The target was a SAM-dependent methyltransferase from Vulcanisaeta.

Target sequence: MIRVGKELSNEVPKLYVIGLGPGDPGLITVMGAEVLRKVKLVFIPYSTSSNRSLAYTIVSKYIGPDTQVVFLGFPMVKEPSKEVLMGGNARAICDGLRRYGSAAFVVLGDSSLYSTFYRIKPFIDCDYEP

Starting minibinder sequence: NDIEEFLAWLLQLFERAKSPEGREFVEEFIEFLQELLEEMKNASPPERRAILQVARHYRDEFKKFFDKNFDKFINQ

Co-folded model of the target and the binder:
Amino acid sequence: MIRVGKELSNEVPKLYVIGLGPGDPGLITVMGAEVLRKVKLVFIPYSTSSNRSLAYTIVSKYIGPDTQVVFLGFPMVKEPSKEVLMGGNARAICDGLRRYGSAAFVVLGDSSLYSTFYRIKPFIDCDYEP
Amino acid sequence: NDIEEFLAWLLQLFERAKSPEGREFVEEFIEFLQELLEEMKNASPPERRAILQVARHYRDEFKKFFDKNFDKFINQ
């Protein structure tokens, strides 16, 4: 059983990249909110305690009680620390996708959505659908 | 906890690291883990779990990098 995108072919895990808006929970898109309600795993990249807590507050309004949250550290570090930390973050993403089949990767801020994900994308070495 | 255990290992490695680059890398990672431990003190139980879920992966990736780059830490 399964799908391309949702049902009828080999299951490839799906990783949804979702913008949380500028920090107001009401500014998330309808599609983003629907994804958050259905996934069982959410990755929250963060660089500070403040943006971690804000992102968690927003995500918490949409996820179910059984949904797992994983915080991924994105500190300002030099190579080779960057390689090690992004490798660990990517491993967590891949393990989660294998276990749950789908997950959301959420980004605070409208203009940073793809740049944040692009910082880790080269390190993700498992199969997934964006 | 696993972060404390990893930090203790890194502190011993810092004392043995000979190259400036190796010492700087280990020191930066020590600072990162110290910040994680501080955040854990003030985190709720669900937030603690969310932080800890990835900590094993950081340790494992560091040790893989260390194994590949042994000479930078010990012989230089």
């Amino acid at each position: 059983m399964i799908r391309v995108g949702k049902e009828l072919s080999n299951e490839v895990p799906k990783l949804y990249v979702i913008g949380l808006g500028p920090g107001d929970p009401g500014l998330i898109t309808v599609m983003g909110a629907e994804v958050l309600r259905k996934v069982k795993l959410v990755f929250i990249p963060y660089s500070t305690s403040s943006n971690r807590s804000l992102a968690y507050t927003i995500v918490s309004k949409y996820i179910g009680p059984d949904t797992q949250v994983v915080f991924l550290g994105f500190p300002m570090v030099k190579e080779p620390s960057k390689e090690v930390l992004m490798g660990g973050n990517a491993r967590a993403i891949c393990d989660g996708l294998r276990r749950y089949g789908s997950a959301a990767f959420v980004v605070l801020g409208d203009s940073s959505l793809y740049s944040t994900f692009y910082r880790i994308k080269p390190f993700i070495d498992c199969d997934y659908e964006p | 906890n696993d972060i404390e255990e990893f930090l203790a290992w890194l502190l011993q490695l810092f004392e043995r690291a000979k190259s400036p680059e190796g010492r700087e890398f280990v020191e930066e990672f020590i600072e990162f883990l110290q910040e994680l431990l501080e955040e854990m003190k003030n985190a709720s139980p669900p937030e603690r779990r969310a932080i800890l879920q990835v900590a094993r992966h950081y340790r494992d990736e560091f040790k893989k990098f260390f194994d590949k780059n042994f000479d930078k830490f010990i012989n230089q």

All structures and outcomes below are a structural model's predictions, plausible but never checked by experiment.

## Step 1: Position 58

The first edit was Y to F at position 58, in the binder's third helix. The tyrosine lay against the target's L85, G88 and N89, and hydrogen-bonded to N89 and the backbone of G73. Predicted binding was far weaker than for the starting design, and the edit was dropped. The variant could not be placed reliably on the target. Phenylalanine lacks only the hydroxyl, so that group's hydrogen bonds were probably an important anchor.

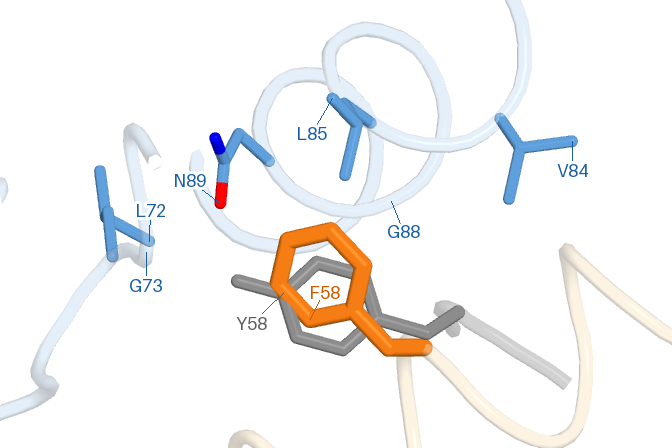
Y to F at binder position 58, with the old side chain in gray, the new one in orange and target residues, including G73, L85 and N89, in blue. The close-ups each come from a single predicted structure, whose polar contacts are dashed; some don't hold up in repeat predictions, and the text doesn't count them.

## Step 2: Position 61

E to R at position 61 reversed the charge of a third-helix residue that rested against the target's V84 and G87. The edit was predicted to destabilize the complex severely and was not kept. No dependable bound arrangement emerged. A negative charge may matter here, perhaps because the same target helix carries the positive R91.

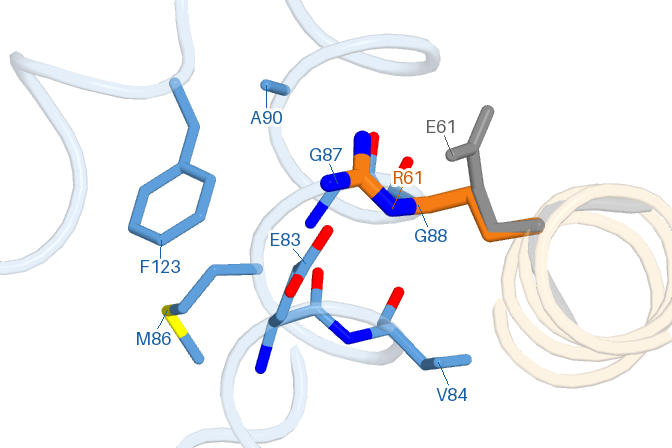
E to R at position 61, overlaid on the earlier design's pose, with target residues V84, G87 and G88.

## Step 3: Position 28

In the second helix, E to M at position 28 replaced a glutamate that touched the target's V77 and hydrogen-bonded to S81 and the backbone of K78. Predicted binding was greatly reduced, so the glutamate stayed. The variant's placement was uncertain. Methionine has a similar reach but no carboxylate, and probably could not replace those hydrogen bonds.

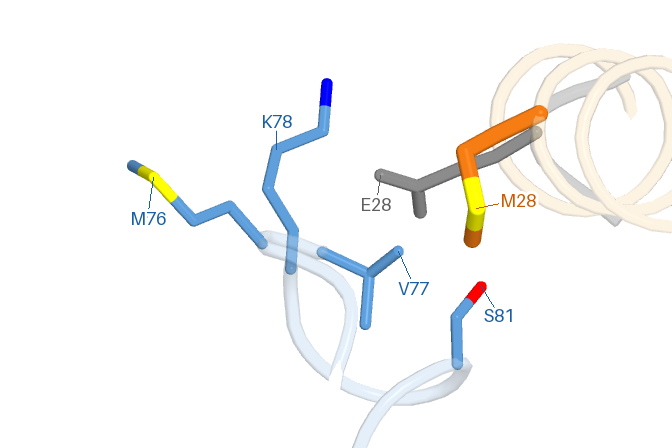
E to M at position 28, overlaid on the earlier design's pose, beside target residues V77, K78 and S81.

## Step 4: Position 24

The binder's E24, also in the second helix, formed a salt bridge with the target's K78. With E to R at position 24, the design was predicted to bind much more weakly and was set aside. The model found no convincing complex. Turning an attractive pair into neighboring positive charges was the likely cause.

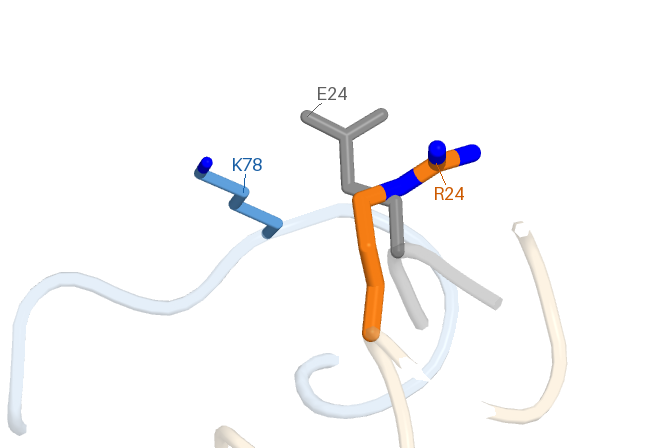
E to R at position 24, with the target's K78.

## Step 5: Position 28

E to D at position 28 shortened the side chain that met the target's V77, K78 and S81 while preserving its charge. Predicted binding was far weaker, leaving the starting sequence as the best design so far. No new contacts could be assigned with confidence. Aspartate is one methylene shorter, which suggested that the carboxylate had to reach its partners precisely.

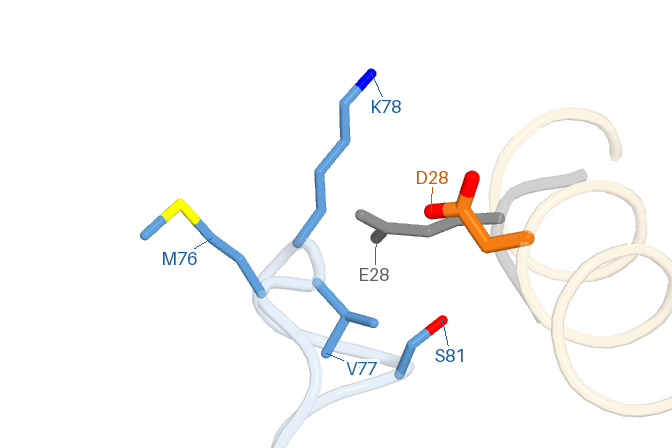
E to D at position 28, near target residues V77, K78 and S81.

## Step 6: Position 50

A to S at position 50 added a hydroxyl where the third helix met a target strand. The alanine sat against the target's V69 and F71, with a hydrogen bond between its own backbone and that of F71. Predicted binding was improved, and the edit was carried forward.

The serine still touched F71 and hydrogen-bonded to the backbone of both V69 and F71. Elsewhere, the binder's Q53 lost contact with the target's Q68 and V70, as did the binder's F62 with V84. A small polar side chain probably suited the strand's exposed backbone well enough to outweigh those losses.

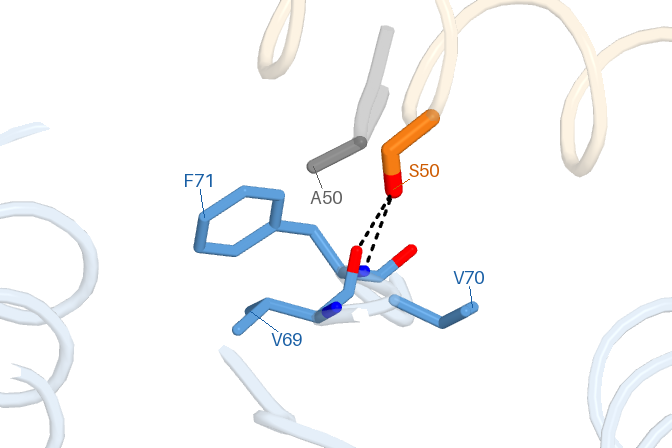
A to S at position 50, alongside target residues V69, V70 and F71.

## Step 7: Position 54

In the best design so far, V54 of the third helix touched the target's L72. V to M at position 54 was predicted to destabilize the complex and was discarded. The methionine reached the target's V70 and A92 instead, and the binder gained contacts with G73 and G88. However, the binder's S50 lost its hydrogen bond to the target's F71, and its H57 came away from R91 and A92. The longer side chain seemed to fit only by disturbing its neighbors.

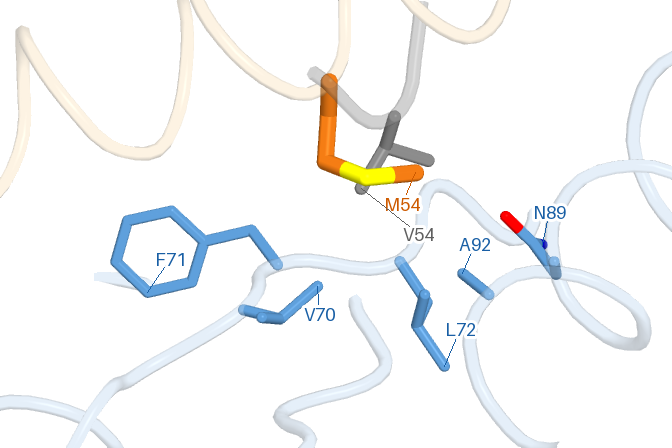
V to M at position 54, among target residues V70, L72 and A92.

## Step 8: Position 25

F to Y at position 25 put a hydroxyl on a second-helix ring nestled against the target's P80, S81 and V84. Predicted binding was sharply reduced, and the phenylalanine was retained. The variant had no trustworthy docked structure. The hydroxyl may have been crowded, or buried without a partner, on this largely nonpolar patch.

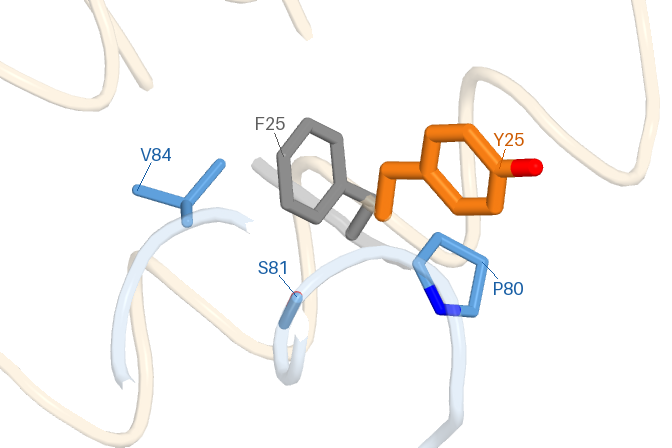
F to Y at position 25, with target residues P80, S81 and V84.

## Step 9: Position 54

V to W at position 54 exchanged the compact valine beside the target's L72 for a double ring. This variant was predicted to bind far more weakly and went no further. Its position on the target was unresolved. Together with the methionine result, this pointed to limited room between the target's strand and helix.

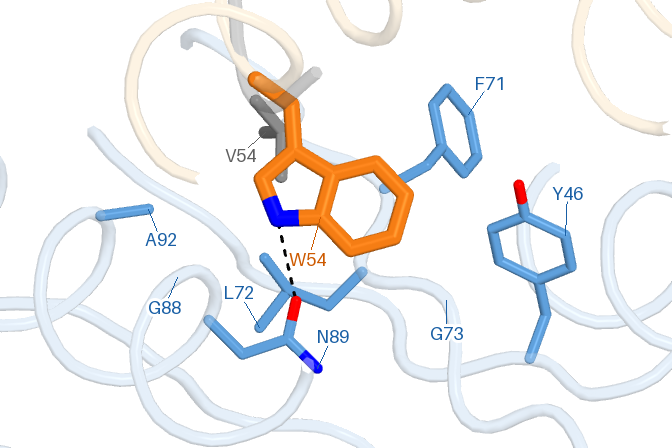
V to W at position 54, with target residues F71, L72, N89 and A92.

## Step 10: Position 61

E to Q at position 61 neutralized the glutamate lying against the target's V84 and G87 while keeping roughly its shape. Predicted binding was much weaker, so the edit was rejected. Glutamine touched the same residues, and the contacts did not explain the loss. Both replacements tried here removed the negative charge, leaving longer-range electrostatics as a possible reason.

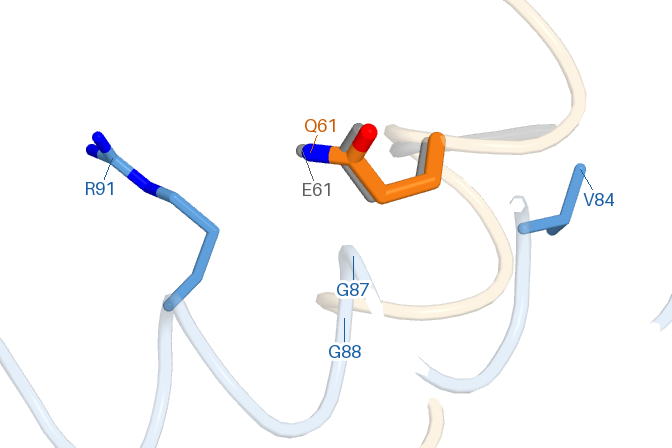
E to Q at position 61, near target residues V84, G87 and R91.

## Step 11: Position 47

Near the start of the third helix, the binder's E47 leaned on the target's Y56 and F71. E to D at position 47 was predicted to destabilize the complex greatly and was not adopted. The model gave no reliable binding geometry. The shorter side chain may have offered too little reach and nonpolar surface for those aromatic rings.

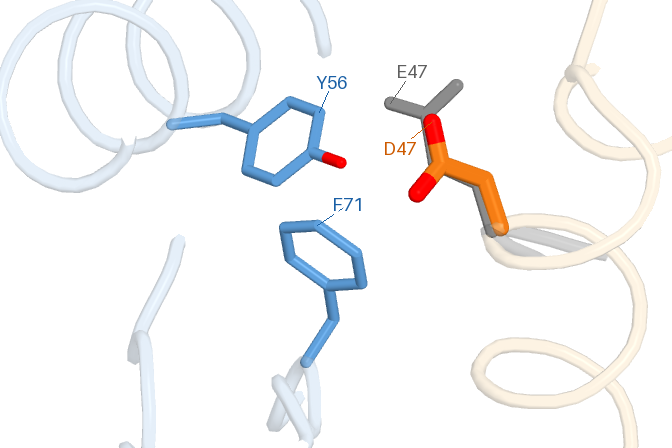
E to D at position 47, overlaid on the earlier design's pose, with target residues Y56 and F71.

## Step 12: Position 58

Y to M at position 58 removed both the ring that met the target's L85, G88 and N89 and the hydroxyl that bonded to G73 and N89. Predicted binding was greatly reduced, and the tyrosine stayed. Methionine touched only L85. The binder's E61 gained a salt bridge with the target's R91, while its S50 lost the hydrogen bond to V69. As with phenylalanine, the missing tyrosine hydrogen bonds were a likely cause.

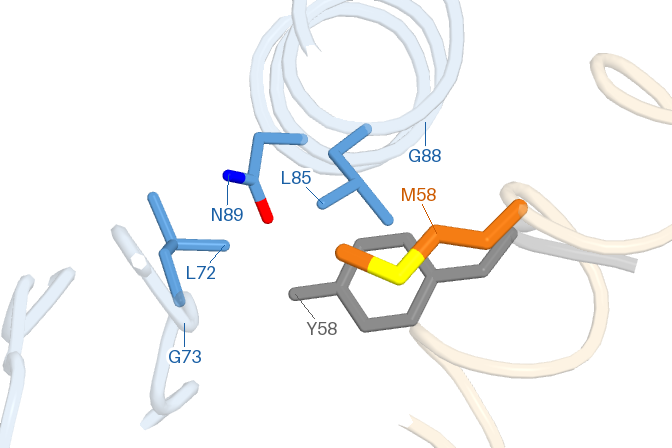
Y to M at position 58, among target residues G73, L85, G88 and N89.

## Step 13: Position 51

The binder's I51, in the third helix, only grazed the target's R52 and F71. With I to F at position 51, the design was predicted to bind more tightly and became the best design so far, now carrying S50 and F51. The ring settled against the target's Y46, R52 and F71, and the binder's F32 gained a contact with G73. The larger side chain probably filled space that isoleucine had left open, extending the interface to Y46.

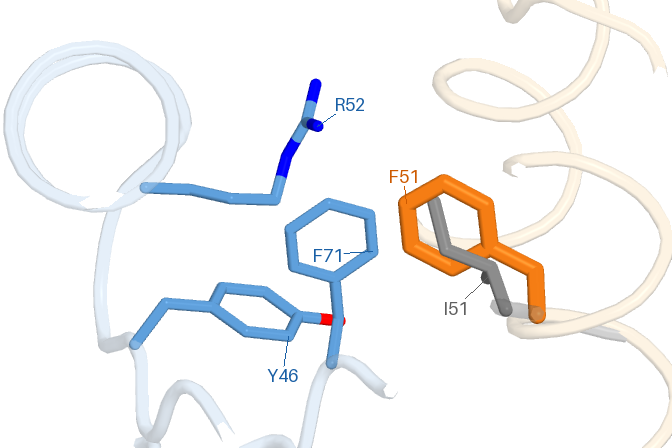
I to F at position 51, with target residues Y46, R52 and F71.

## Step 14: Position 28

E to I at position 28 placed a branched hydrocarbon where glutamate touched the target's V77 and bonded to K78 and S81. Predicted binding was far weaker, and the edit was dropped. Isoleucine contacted V77 and S81 without hydrogen bonds, and the binder's K64 came near the target's similarly charged R91. Nonpolar contact apparently could not substitute for the polar interactions.

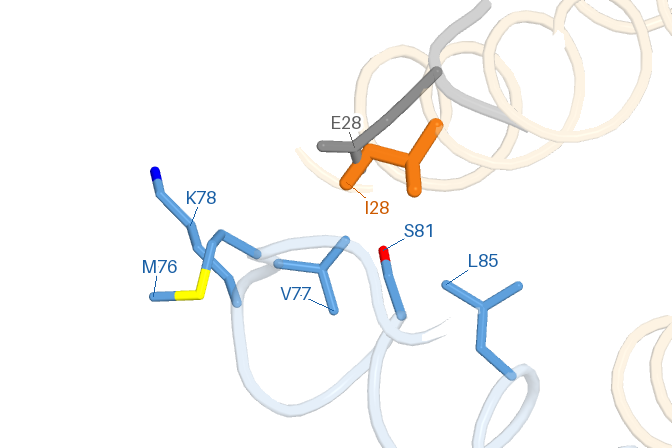
E to I at position 28, beside target residues V77, K78 and S81.

## Step 15: Position 64

K to R at position 64 swapped positive side chains at a third-helix site with no persistent target contact. Predicted binding was essentially unchanged, so the lysine remained. Arginine also found no lasting partner, although the binder's F32 lost its contact with the target's G73. The site was probably too peripheral for this conservative edit to matter.

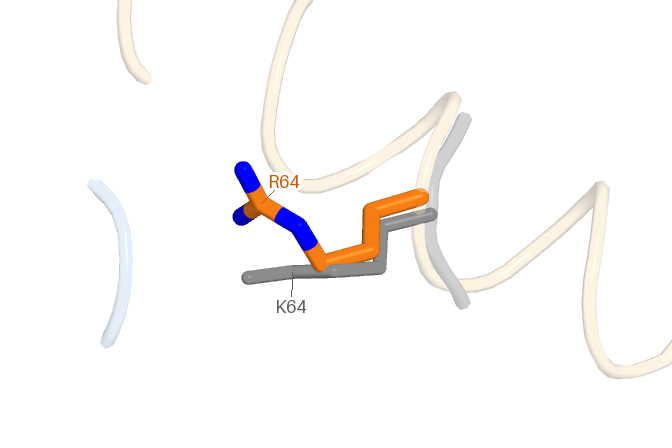
K to R at position 64, with no target residue close enough to be drawn.

## Step 16: Position 46

P to Q at position 46 replaced a proline early in the third helix that did not consistently touch the target. The variant was predicted to bind about as tightly as before and was not carried forward. Glutamine just brushed the target's Y56 and V69, presumably too lightly to contribute.

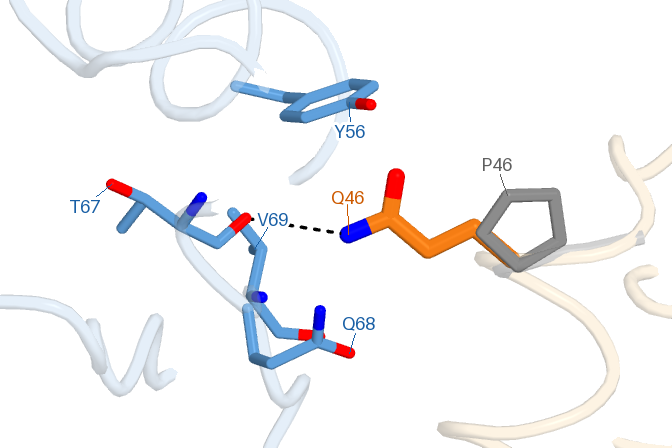
P to Q at position 46, near target residues Y56 and V69.

## Step 17: Position 57

The binder's H57, in the third helix, lay against the target's G88, R91 and A92 and hydrogen-bonded to D95. H to F at position 57 left predicted binding about the same, and the histidine was kept. Phenylalanine touched all of those residues without the hydrogen bond, while the binder's K64 drew near the positive R91. Covering this surface with a ring may have mattered more than bonding to D95.

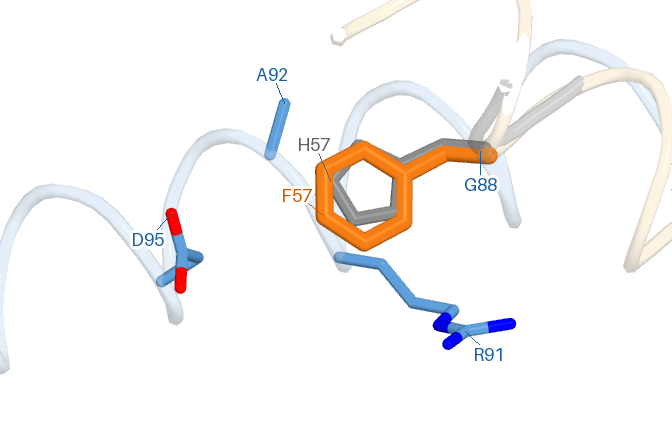
H to F at position 57, with target residues G88, R91, A92 and D95.

## Step 18: Position 51

F to R at position 51 put a long, charged side chain in place of the ring contacting the target's Y46, R52 and F71. The edit was predicted neither to stabilize nor to destabilize the complex appreciably, so F51 stayed.

Arginine hydrogen-bonded to Y46 and touched F71, but sat near the like charge of R52. The binder's E39 gained a hydrogen bond to Y46 and packing with R52, while its E47 lost a salt bridge to R52 and its S50 lost the bond to F71. Gains and losses seemed to cancel, with both large side chains able to reach Y46.

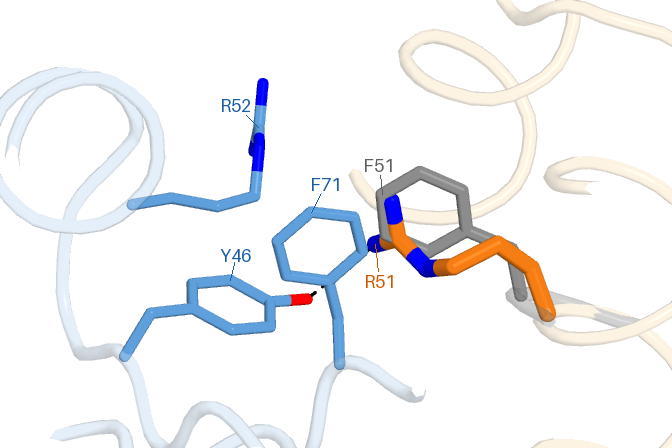
F to R at position 51, among target residues Y46, R52 and F71.

## Step 19: Position 28

E to L at position 28 replaced the glutamate engaging the target's V77, K78 and S81 with a nonpolar side chain. The design was predicted to bind much more weakly and was discarded. Leucine held no stable contact with the target. Like the other replacements here, it suggested a need for both glutamate's length and its carboxylate.

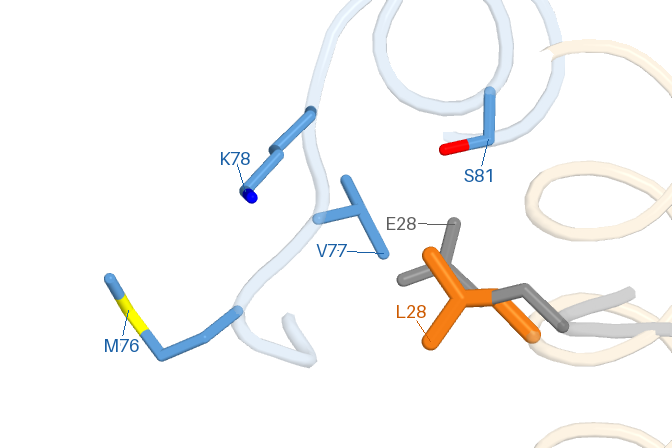
E to L at position 28, with target residues V77, K78 and S81.

## The best design and what the predictions favored

The best design overall combined A to S at position 50 with I to F at position 51. Its predicted binding was far stronger than the starting design's, and its interface was modelled with confidence.

Final sequence: NDIEEFLAWLLQLFERAKSPEGREFVEEFIEFLQELLEEMKNASPPERRSFLQVARHYRDEFKKFFDKNFDKFINQ

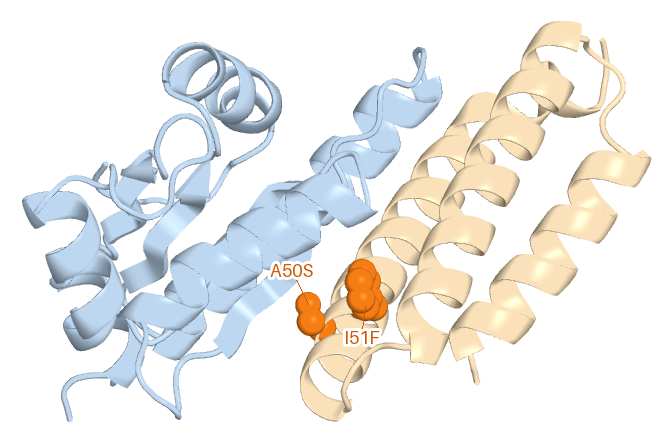
The whole final complex, with the target in pale blue, the binder in pale orange and the edited side chains S50 and F51 as orange spheres.

On the binder's second helix, the predictions favored an acid at position 24 facing the target's K78, phenylalanine at 25 against P80 and V84, and a full-length glutamate at 28 bonding to K78 and S81. The binder's F29, F32 and third-helix F65 added nonpolar contacts, and its E39 paired with the target's R52, but none of these was edited.

On the third helix, they favored glutamate at 47 and 61, a small hydrogen-bonding residue at 50 beside the target's strand, a side chain at 51 large enough to reach the target's Y46, and compact valine at 54. Position 58 called for tyrosine, with its hydrogen bonds to the target's G73 and N89. Position 57 accepted either ring tried, and 46 and 64 tolerated their edits.

The predictions argued against removing the hydroxyl at 58 or adding one at 25, enlarging 54, shortening the glutamates at 28 or 47, and giving up the carboxylates at 24, 28 or 61.